# Designing an antibody against FliT, edit by edit

An arginine on one helix of FliT stands out at this site, because the starting antibody Fv surrounds it with aromatic, aliphatic and acidic side chains. FliT is a flagellar protein, here from Pseudomonadota. All structures and outcomes below are model predictions, and none comes from an experiment.

Target sequence: MTSNEMLSTYEALSELTSTMLAAARQGEWDEVASLEARCRDHIGNLQQSGPIALDEREQRAKIAIVRAILQNDARIRALAEPRLHELQQRLSHTRQGQRGMKAYHAHRL

Starting design: VH: EVQLVQSGAEVKKPGASVKVSCKASGYTETGYFIYWVRQAPGQGLEWIGEIFTQDGSSNFNEKFKSRATLTVDTSTSTAYLELSSLRSEDTAVYYCARLQQYKYWGQGTLVTVSS VL: DIQMTQSPSSLSASVGDRVTITCKASQNVYKSLAWFQQKPGKAPKGLIRSTGKLESGVPSRFSGSGSGTDFTLTISSLQPEDFATYYCQQLLSTPYTFGQGTKVEIK

Predicted complex (target, then binder):
Amino acid sequence: MTSNEMLSTYEALSELTSTMLAAARQGEWDEVASLEARCRDHIGNLQQSGPIALDEREQRAKIAIVRAILQNDARIRALAEPRLHELQQRLSHTRQGQRGMKAYHAHRL
Amino acid sequence: EVQLVQSGAEVKKPGASVKVSCKASGYTETGYFIYWVRQAPGQGLEWIGEIFTQDGSSNFNEKFKSRATLTVDTSTSTAYLELSSLRSEDTAVYYCARLQQYKYWGQGTLVTVSS
Amino acid sequence: DIQMTQSPSSLSASVGDRVTITCKASQNVYKSLAWFQQKPGKAPKGLIRSTGKLESGVPSRFSGSGSGTDFTLTISSLQPEDFATYYCQQLLSTPYTFGQGTKVEIK
Repeated sequence: MTSNEMLSTYEALSELTSTMLAAARQGEWDEVASLEARCRDHIGNLQQSGPIALDEREQRAKIAIVRAILQNDARIRALAEPRLHELQQRLSHTRQGQRGMKAYHAHRL
Repeated sequence: EVQLVQSGAEVKKPGASVKVSCKASGYTETGYFIYWVRQAPGQGLEWIGEIFTQDGSSNFNEKFKSRATLTVDTSTSTAYLELSSLRSEDTAVYYCARLQQYKYWGQGTLVTVSS
Repeated sequence: DIQMTQSPSSLSASVGDRVTITCKASQNVYKSLAWFQQKPGKAPKGLIRSTGKLESGVPSRFSGSGSGTDFTLTISSLQPEDFATYYCQQLLSTPYTFGQGTKVEIK
């Protein structure tokens, strides 16, 4: 993976996480789950990549993108946590929605 | 049921600042967004920014970013919008609203900026 | 910024009429679109979230549809209390822009 490909992957994660937050704000937990699965693919690619040298500009860009991702992650988790118990009561009715919130809680970025 | 009660009307001169409060009545989750929206006389709605009550982080419409500050006092469940360097075009009704419960908004605060 | 364009800007209709208001986004907002009602002298009130999900207490005559860039608010049988200005808002990315509004008046 090149440095450009790494930064593009972080940018894709940022877009996905922003879209996830928008979905979470509107209670669309099935959509959050779908978007989180796409995040896992990108995270897997980053984890399989060896160390990649970044210049000072590229490193600043990466740090800014990662901060945005982590901020959105924290907000999504805060929105999800109060609803987990409610969804457990509806396990037989809304399994996909529950899986989305459980998967997001399990995948701490 | 959550209610949002805003501070009273303000009259300001150009160049001054205004601070509008938005008190949530008694009911709080661990974290939620407070939106700020304004409406000039006879005009549509304009989103100003938001604050997340759990960590105090804010996002702004770029138009307001240099002049607006959003804060939250969690001990009183009160959010604040401060807008500085006021101009006549800032004359508007300012609303707060909770994300996830857009059904209810604050009653609005008229801010009049005139010389 | 994502621009939101509503049409029409105003309309006149009779009680019982079916009313349709459209909202177009300048780029894909997926389903992150809300509708609001505002009566004269009052704060806006949320009607619909996520394109088509009614807020609690909103009458079933209100419905929303669409995705991506093209969205519609429908009032199936207009009632006297439905005279208002209606706004769409995208909630995908900041700034969370509104449409310019659609004023619904009784004939």

Binder residues carry H: or L: for the heavy or light chain and are numbered sequentially along each. Target residues have no prefix.

That arginine is R25. It forms a salt bridge with H:E50, hydrogen bonds with H:Y35 and L:Y96, and lies against H:F33 and H:L99. On one side, CDR-H2 meets helical R75 and A78. On the other, the light chain meets Q26 and the loop residue E28. Each step edits the reference, meaning the best design so far, and is compared with it.

## 1. H:33 and H:52

F to W at position H:33 and F to L at position H:52 together lower predicted affinity. In the reference, H:F33 in CDR-H1 rests against R25 and R75, while H:F52 in CDR-H2 covers R75 and A78. Flat rings suit arginine's long chain and planar tip. Tryptophan adds bulk and leucine removes a ring, but the variant cannot be placed reliably, so the cause stays open.

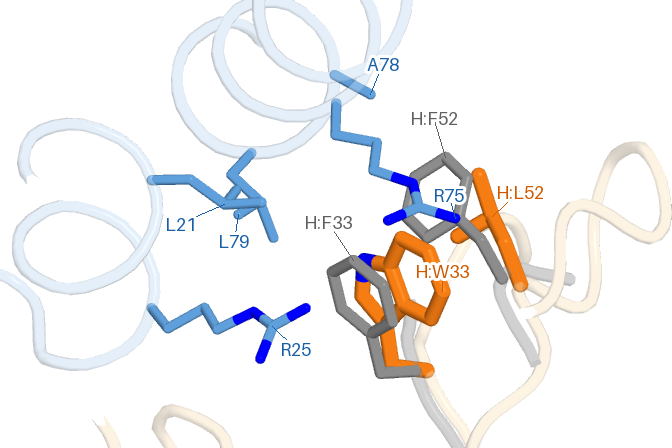
H:F33W and H:F52L laid onto the reference pose near R25, R75 and A78, with old side chains gray, new ones orange and target residues blue. Dashes in these pictures mark polar contacts in a single prediction; some don't hold up in repeat predictions, and the text doesn't count them.

## 2. H:50 and L:50

Next come E to D at position H:50 and S to G at position L:50, a pair predicted to be damaging. Aspartate keeps the charge of H:E50 in CDR-H2 but may be too short to reach R25. Glycine removes the CDR-L2 hydroxyl from a residue that hydrogen bonds with Q26 and E28. Either could matter, and the modelled pose is too uncertain to tell.

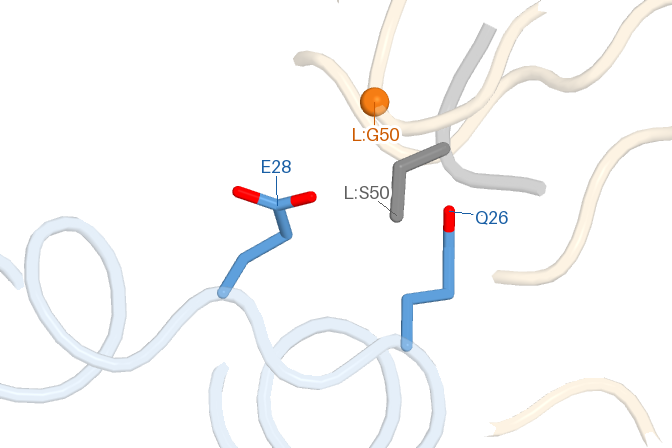
The L:S50G edit beside Q26 and E28.

## 3. H:33 and H:52

With F to R at position H:33 and F to T at position H:52, predicted affinity is lower. Arginine would bring positive charge close to R25 and R75, and threonine offers much less surface to R75 and A78. Both are plausible liabilities, though again there is no trustworthy pose. The starting design remains the reference.

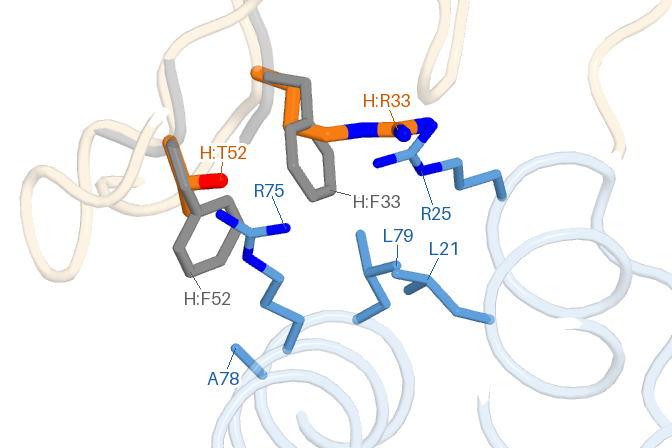
H:F33R and H:F52T laid onto the reference pose, with R25, R75 and A78 nearby.

## 4. L:49 and L:51

R to L at position L:49, combined with T to N at position L:51, is predicted to be tolerated. The framework arginine donates a hydrogen bond to the Q26 backbone, whereas leucine only grazes Q26. Neither residue at L:51 in CDR-L2 holds the target steadily. L:S50 also lets go of E28, while L:Y30 settles against T19, perhaps in compensation. The edits are not kept.

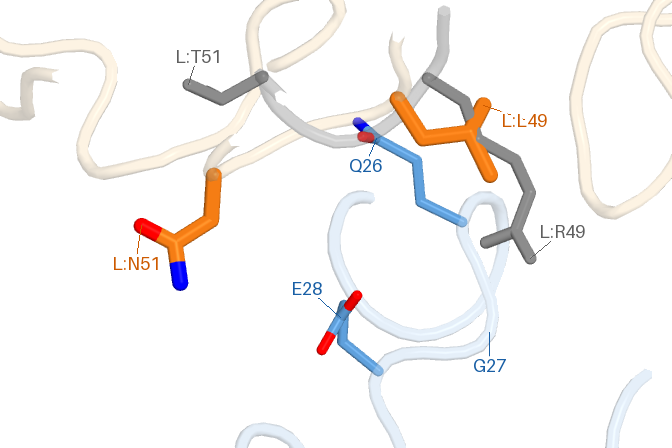
L:R49L and L:T51N next to Q26, G27 and E28.

## 5. H:57

S to E at position H:57 makes predicted affinity much higher. The CDR-H2 serine hydrogen bonds with R75, yet the glutamate only brushes Q71 and R75. The new salt bridge to R75 comes from its neighbor H:D55. Farther away, L:S32 gains a hydrogen bond to Q26 as L:S50 loses its backbone bond there.

A reasonable inference is that a more acidic loop suits R75 and settles differently against it. This variant becomes the reference.

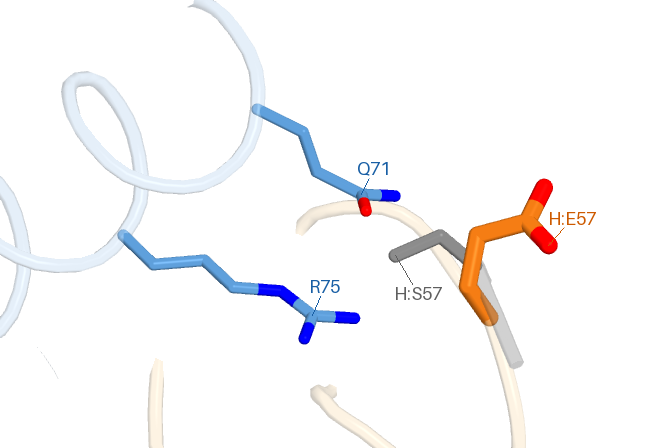
H:S57E with target residues Q71 and R75.

## 6. H:29 and L:33

Predicted affinity is about the same after E to D at position H:29 and L to I at position L:33. Either acid in CDR-H1 lies against P82, and either aliphatic residue in CDR-L1 scarcely reaches Q26. These conservative edits preserve both chemistry and contacts, and neither is carried forward.

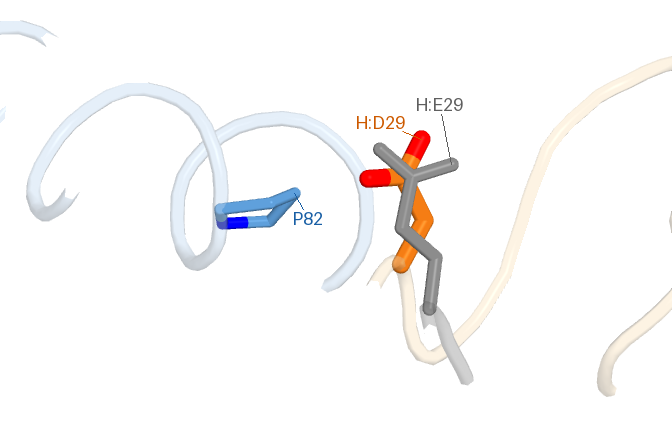
H:E29D beside P82.

## 7. H:52

On its own, F to W at position H:52 is predicted to be damaging. Tryptophan covers R75, A78 and L79 just as phenylalanine does in the reference, and H:E57 even gains a hydrogen bond to Q71 and a salt bridge to R75. The contacts do not explain the loss. The larger ring may simply fit less comfortably, so H:F52 stays.

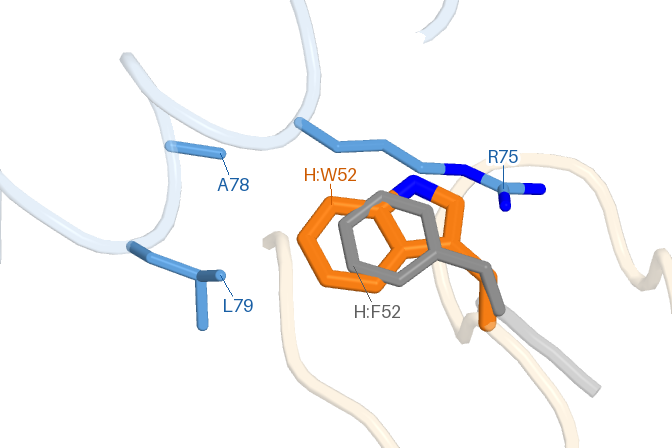
H:F52W against R75, A78 and L79.

## 8. H:99 and L:32

L to F at position H:99 plus S to N at position L:32 leaves predicted affinity essentially unchanged. In CDR-H3, both leucine and phenylalanine make only glancing contact with R25. In CDR-L1, asparagine's amide can stand in for serine's hydroxyl, and the hydrogen bond to Q26 persists. The reference stays.

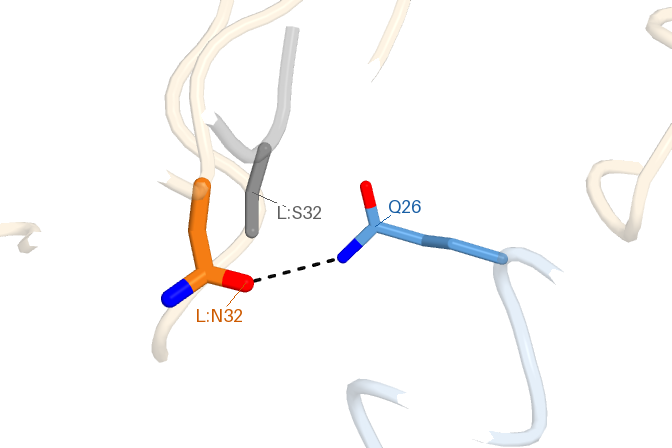
L:S32N alongside Q26.

## 9. L:32

Taken alone, S to N at position L:32 is predicted to be tolerated. Asparagine keeps the Q26 hydrogen bond and fits more closely against that residue, while H:F33 loses contact with L21. Either small polar residue seems to serve. The edit is not kept, and comparison with step 8 suggests that H:F99 also makes little difference.

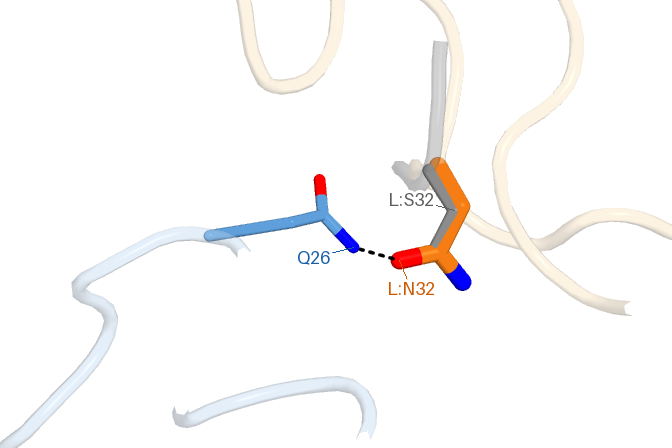
The single edit L:S32N, shown with Q26.

## 10. L:96

Y to R at position L:96 gives lower predicted affinity. The CDR-L3 tyrosine lies against R25 and hydrogen bonds with it. Arginine gives up both interactions and places a positive charge near the target's own. Repulsion is a likely contributor, and a regained backbone bond from L:S50 to Q26 is not enough to offset the change.

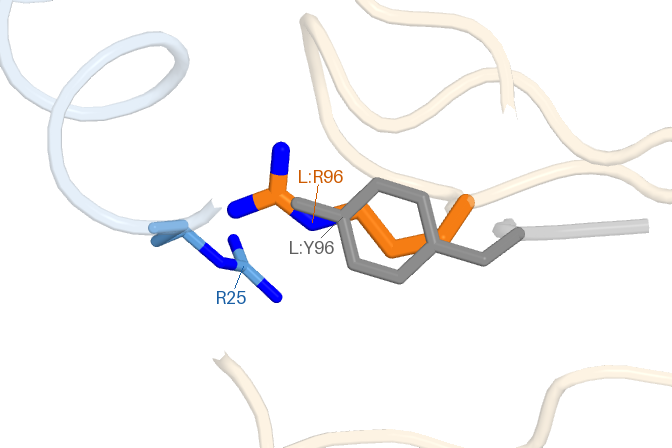
L:Y96R close to R25.

## 11. L:33

The edit L to F at position L:33 has no clear effect on predicted affinity. Leucine's faint contact with Q26 disappears, and phenylalanine finds no lasting partner on the target. Together with step 6, this suggests that the position accepts various hydrophobic residues and adds little to the interface. Leucine stays.

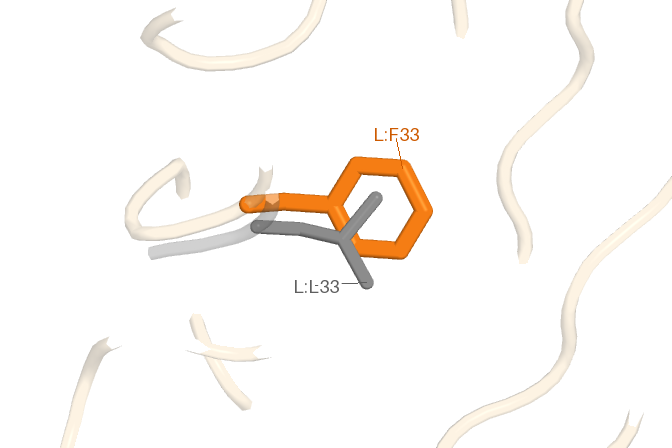
L:F33 replacing L:L33, with no target residue near enough to draw.

## 12. H:32 and L:30

Y to D at position H:32 and Y to R at position L:30 are together predicted to be advantageous. In CDR-H1, aspartate only skims L79, as tyrosine does. In CDR-L1, a tyrosine with no steady partner gives way to an arginine that forms a salt bridge with helical E31.

Nearby, L:S50 recovers its backbone bond to Q26 and L:L91 moves against Q26. The L:S32 bond to Q26, a salt bridge from L:R49 to E28 and the close fit of L:K53 against E28 are lost. The new charge pair is an appealing explanation, but neither edit is tested alone. Both enter the reference.

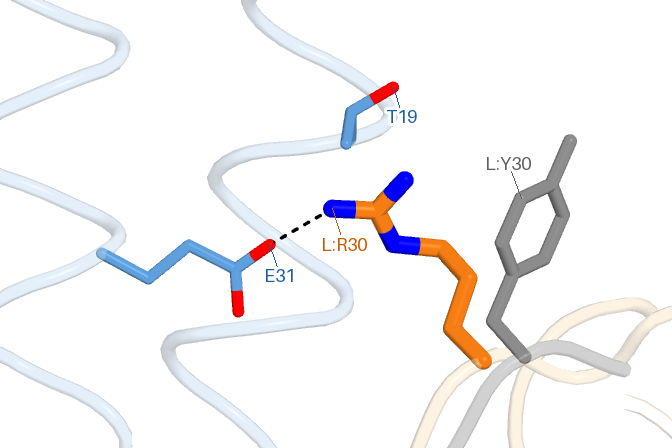
L:Y30R with T19 and E31.

## 13. H:52 and L:96

When F to Y at position H:52 accompanies Y to Q at position L:96, predicted affinity is far lower. H:Y52 keeps R75 but loses A78 and L79, whose nonpolar side chains offer nothing to a hydroxyl. L:Q96 hardly reaches R25, giving up tyrosine's hydrogen bond and close fit.

H:Y35 and H:Q101 move against R25, but H:L99 slips from R25 and H:Q100 from L79. The hydrophobic patch appears disturbed, although the blame cannot be divided between the edits.

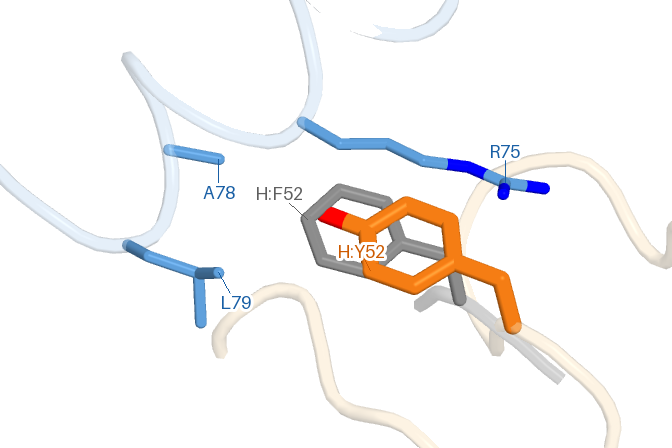
H:F52Y near R75, A78 and L79.

## 14. H:100

Shortening Q to N at position H:100 is predicted to be damaging. The CDR-H3 glutamine rests on L79, while asparagine, one methylene shorter, only grazes L79 and R25. H:Y35 also loses its hydrogen bond to R25, although L:K53 returns to E28. Reach probably matters here, since the amide itself is conserved. Glutamine stays.

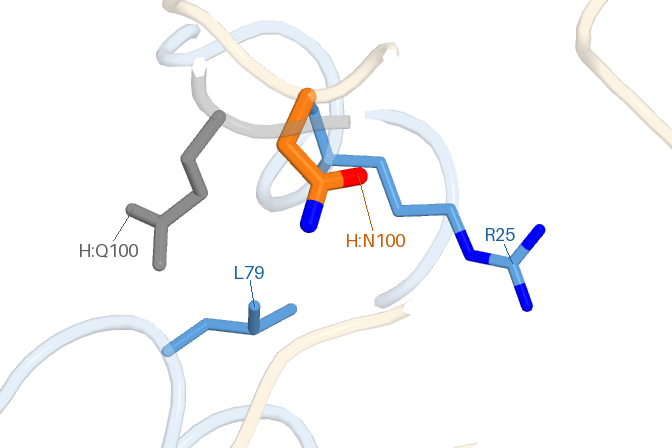
H:Q100N near R25 and L79, with the old binder laid onto the new pose.

## 15. H:101 and L:96

Q to W at position H:101, paired with Y to L at position L:96, yields higher predicted affinity. Neither residue at H:101 in CDR-H3 makes steady target contact, and L:L96 trades tyrosine's hydrogen bond and close fit for a light touch on R25. Elsewhere, H:L99 gains contact with L79 and L:S50 sits closer against Q26.

The benefit may be indirect, through loop shape, and cannot be assigned to either edit. The L:Y96 hydrogen bond is evidently dispensable in this setting, so steps 10 and 13 may owe more to the incoming residues. Both edits join the reference.

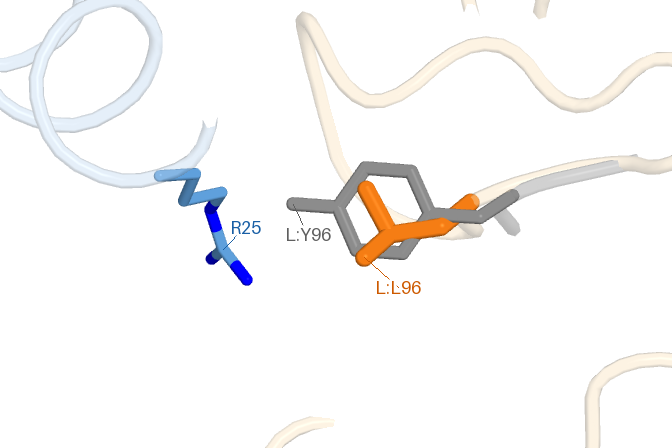
L:Y96L beside R25.

## 16. H:59

N to S at position H:59 is predicted to be tolerated. The CDR-H2 asparagine is at the fringe of R75, and the shorter serine makes no steady contact. Little seems to depend on that touch, and the reference is unchanged.

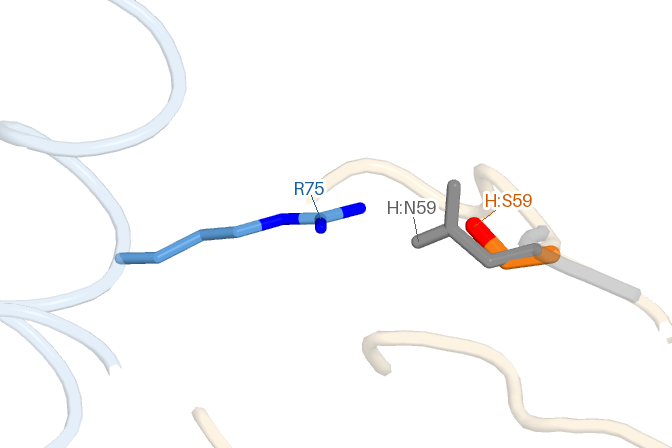
H:N59S in the vicinity of R75.

## The final design and what FliT wants

The best design is the reference from step 15, carrying H:D32, H:E57, H:W101, L:R30 and L:L96. Its predicted affinity is much higher than the start's, and its interface is modelled with confidence.

Final design: VH: EVQLVQSGAEVKKPGASVKVSCKASGYTETGDFIYWVRQAPGQGLEWIGEIFTQDGESNFNEKFKSRATLTVDTSTSTAYLELSSLRSEDTAVYYCARLQWYKYWGQGTLVTVSS VL: DIQMTQSPSSLSASVGDRVTITCKASQNVRKSLAWFQQKPGKAPKGLIRSTGKLESGVPSRFSGSGSGTDFTLTISSLQPEDFATYYCQQLLSTPLTFGQGTKVEIK

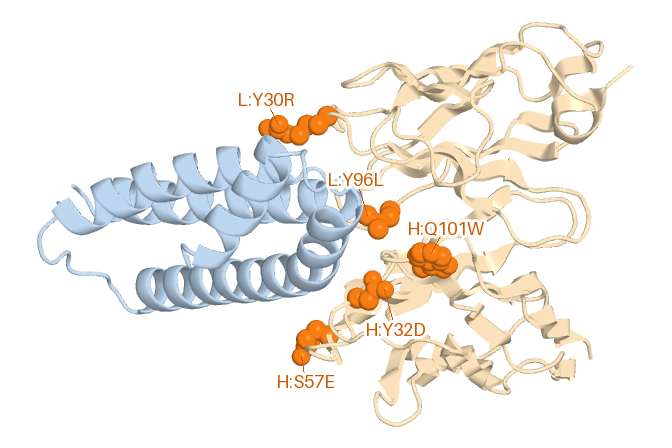
The whole final complex, with the target pale blue, the binder pale orange and side chains that differ from the start as orange spheres.

The predictions favor acids facing the target's arginines. R25 pairs with H:E50, supported by a hydrogen bond from H:Y35. R75 pairs with H:D55 and takes a backbone hydrogen bond from H:E57, whose introduction gives the clearest predicted gain.

They also favor a snug cover over L21, A78, L79 and the arginine stems, supplied by phenylalanines at H:33 and H:52, a hydrophobic residue at H:99 and a full-length glutamine at H:100. On the light chain, the favored arrangement has L:R30 facing E31, L:K53 facing E28, and a small polar L:S50 bonding with Q26 and E28.

The models disfavor positive charge beside R25 and shortening H:100. Every variant that replaces H:F52 has lower predicted affinity, though only tryptophan is tested alone. Edits at H:29, H:59, L:32 and L:33 appear to offer little either way.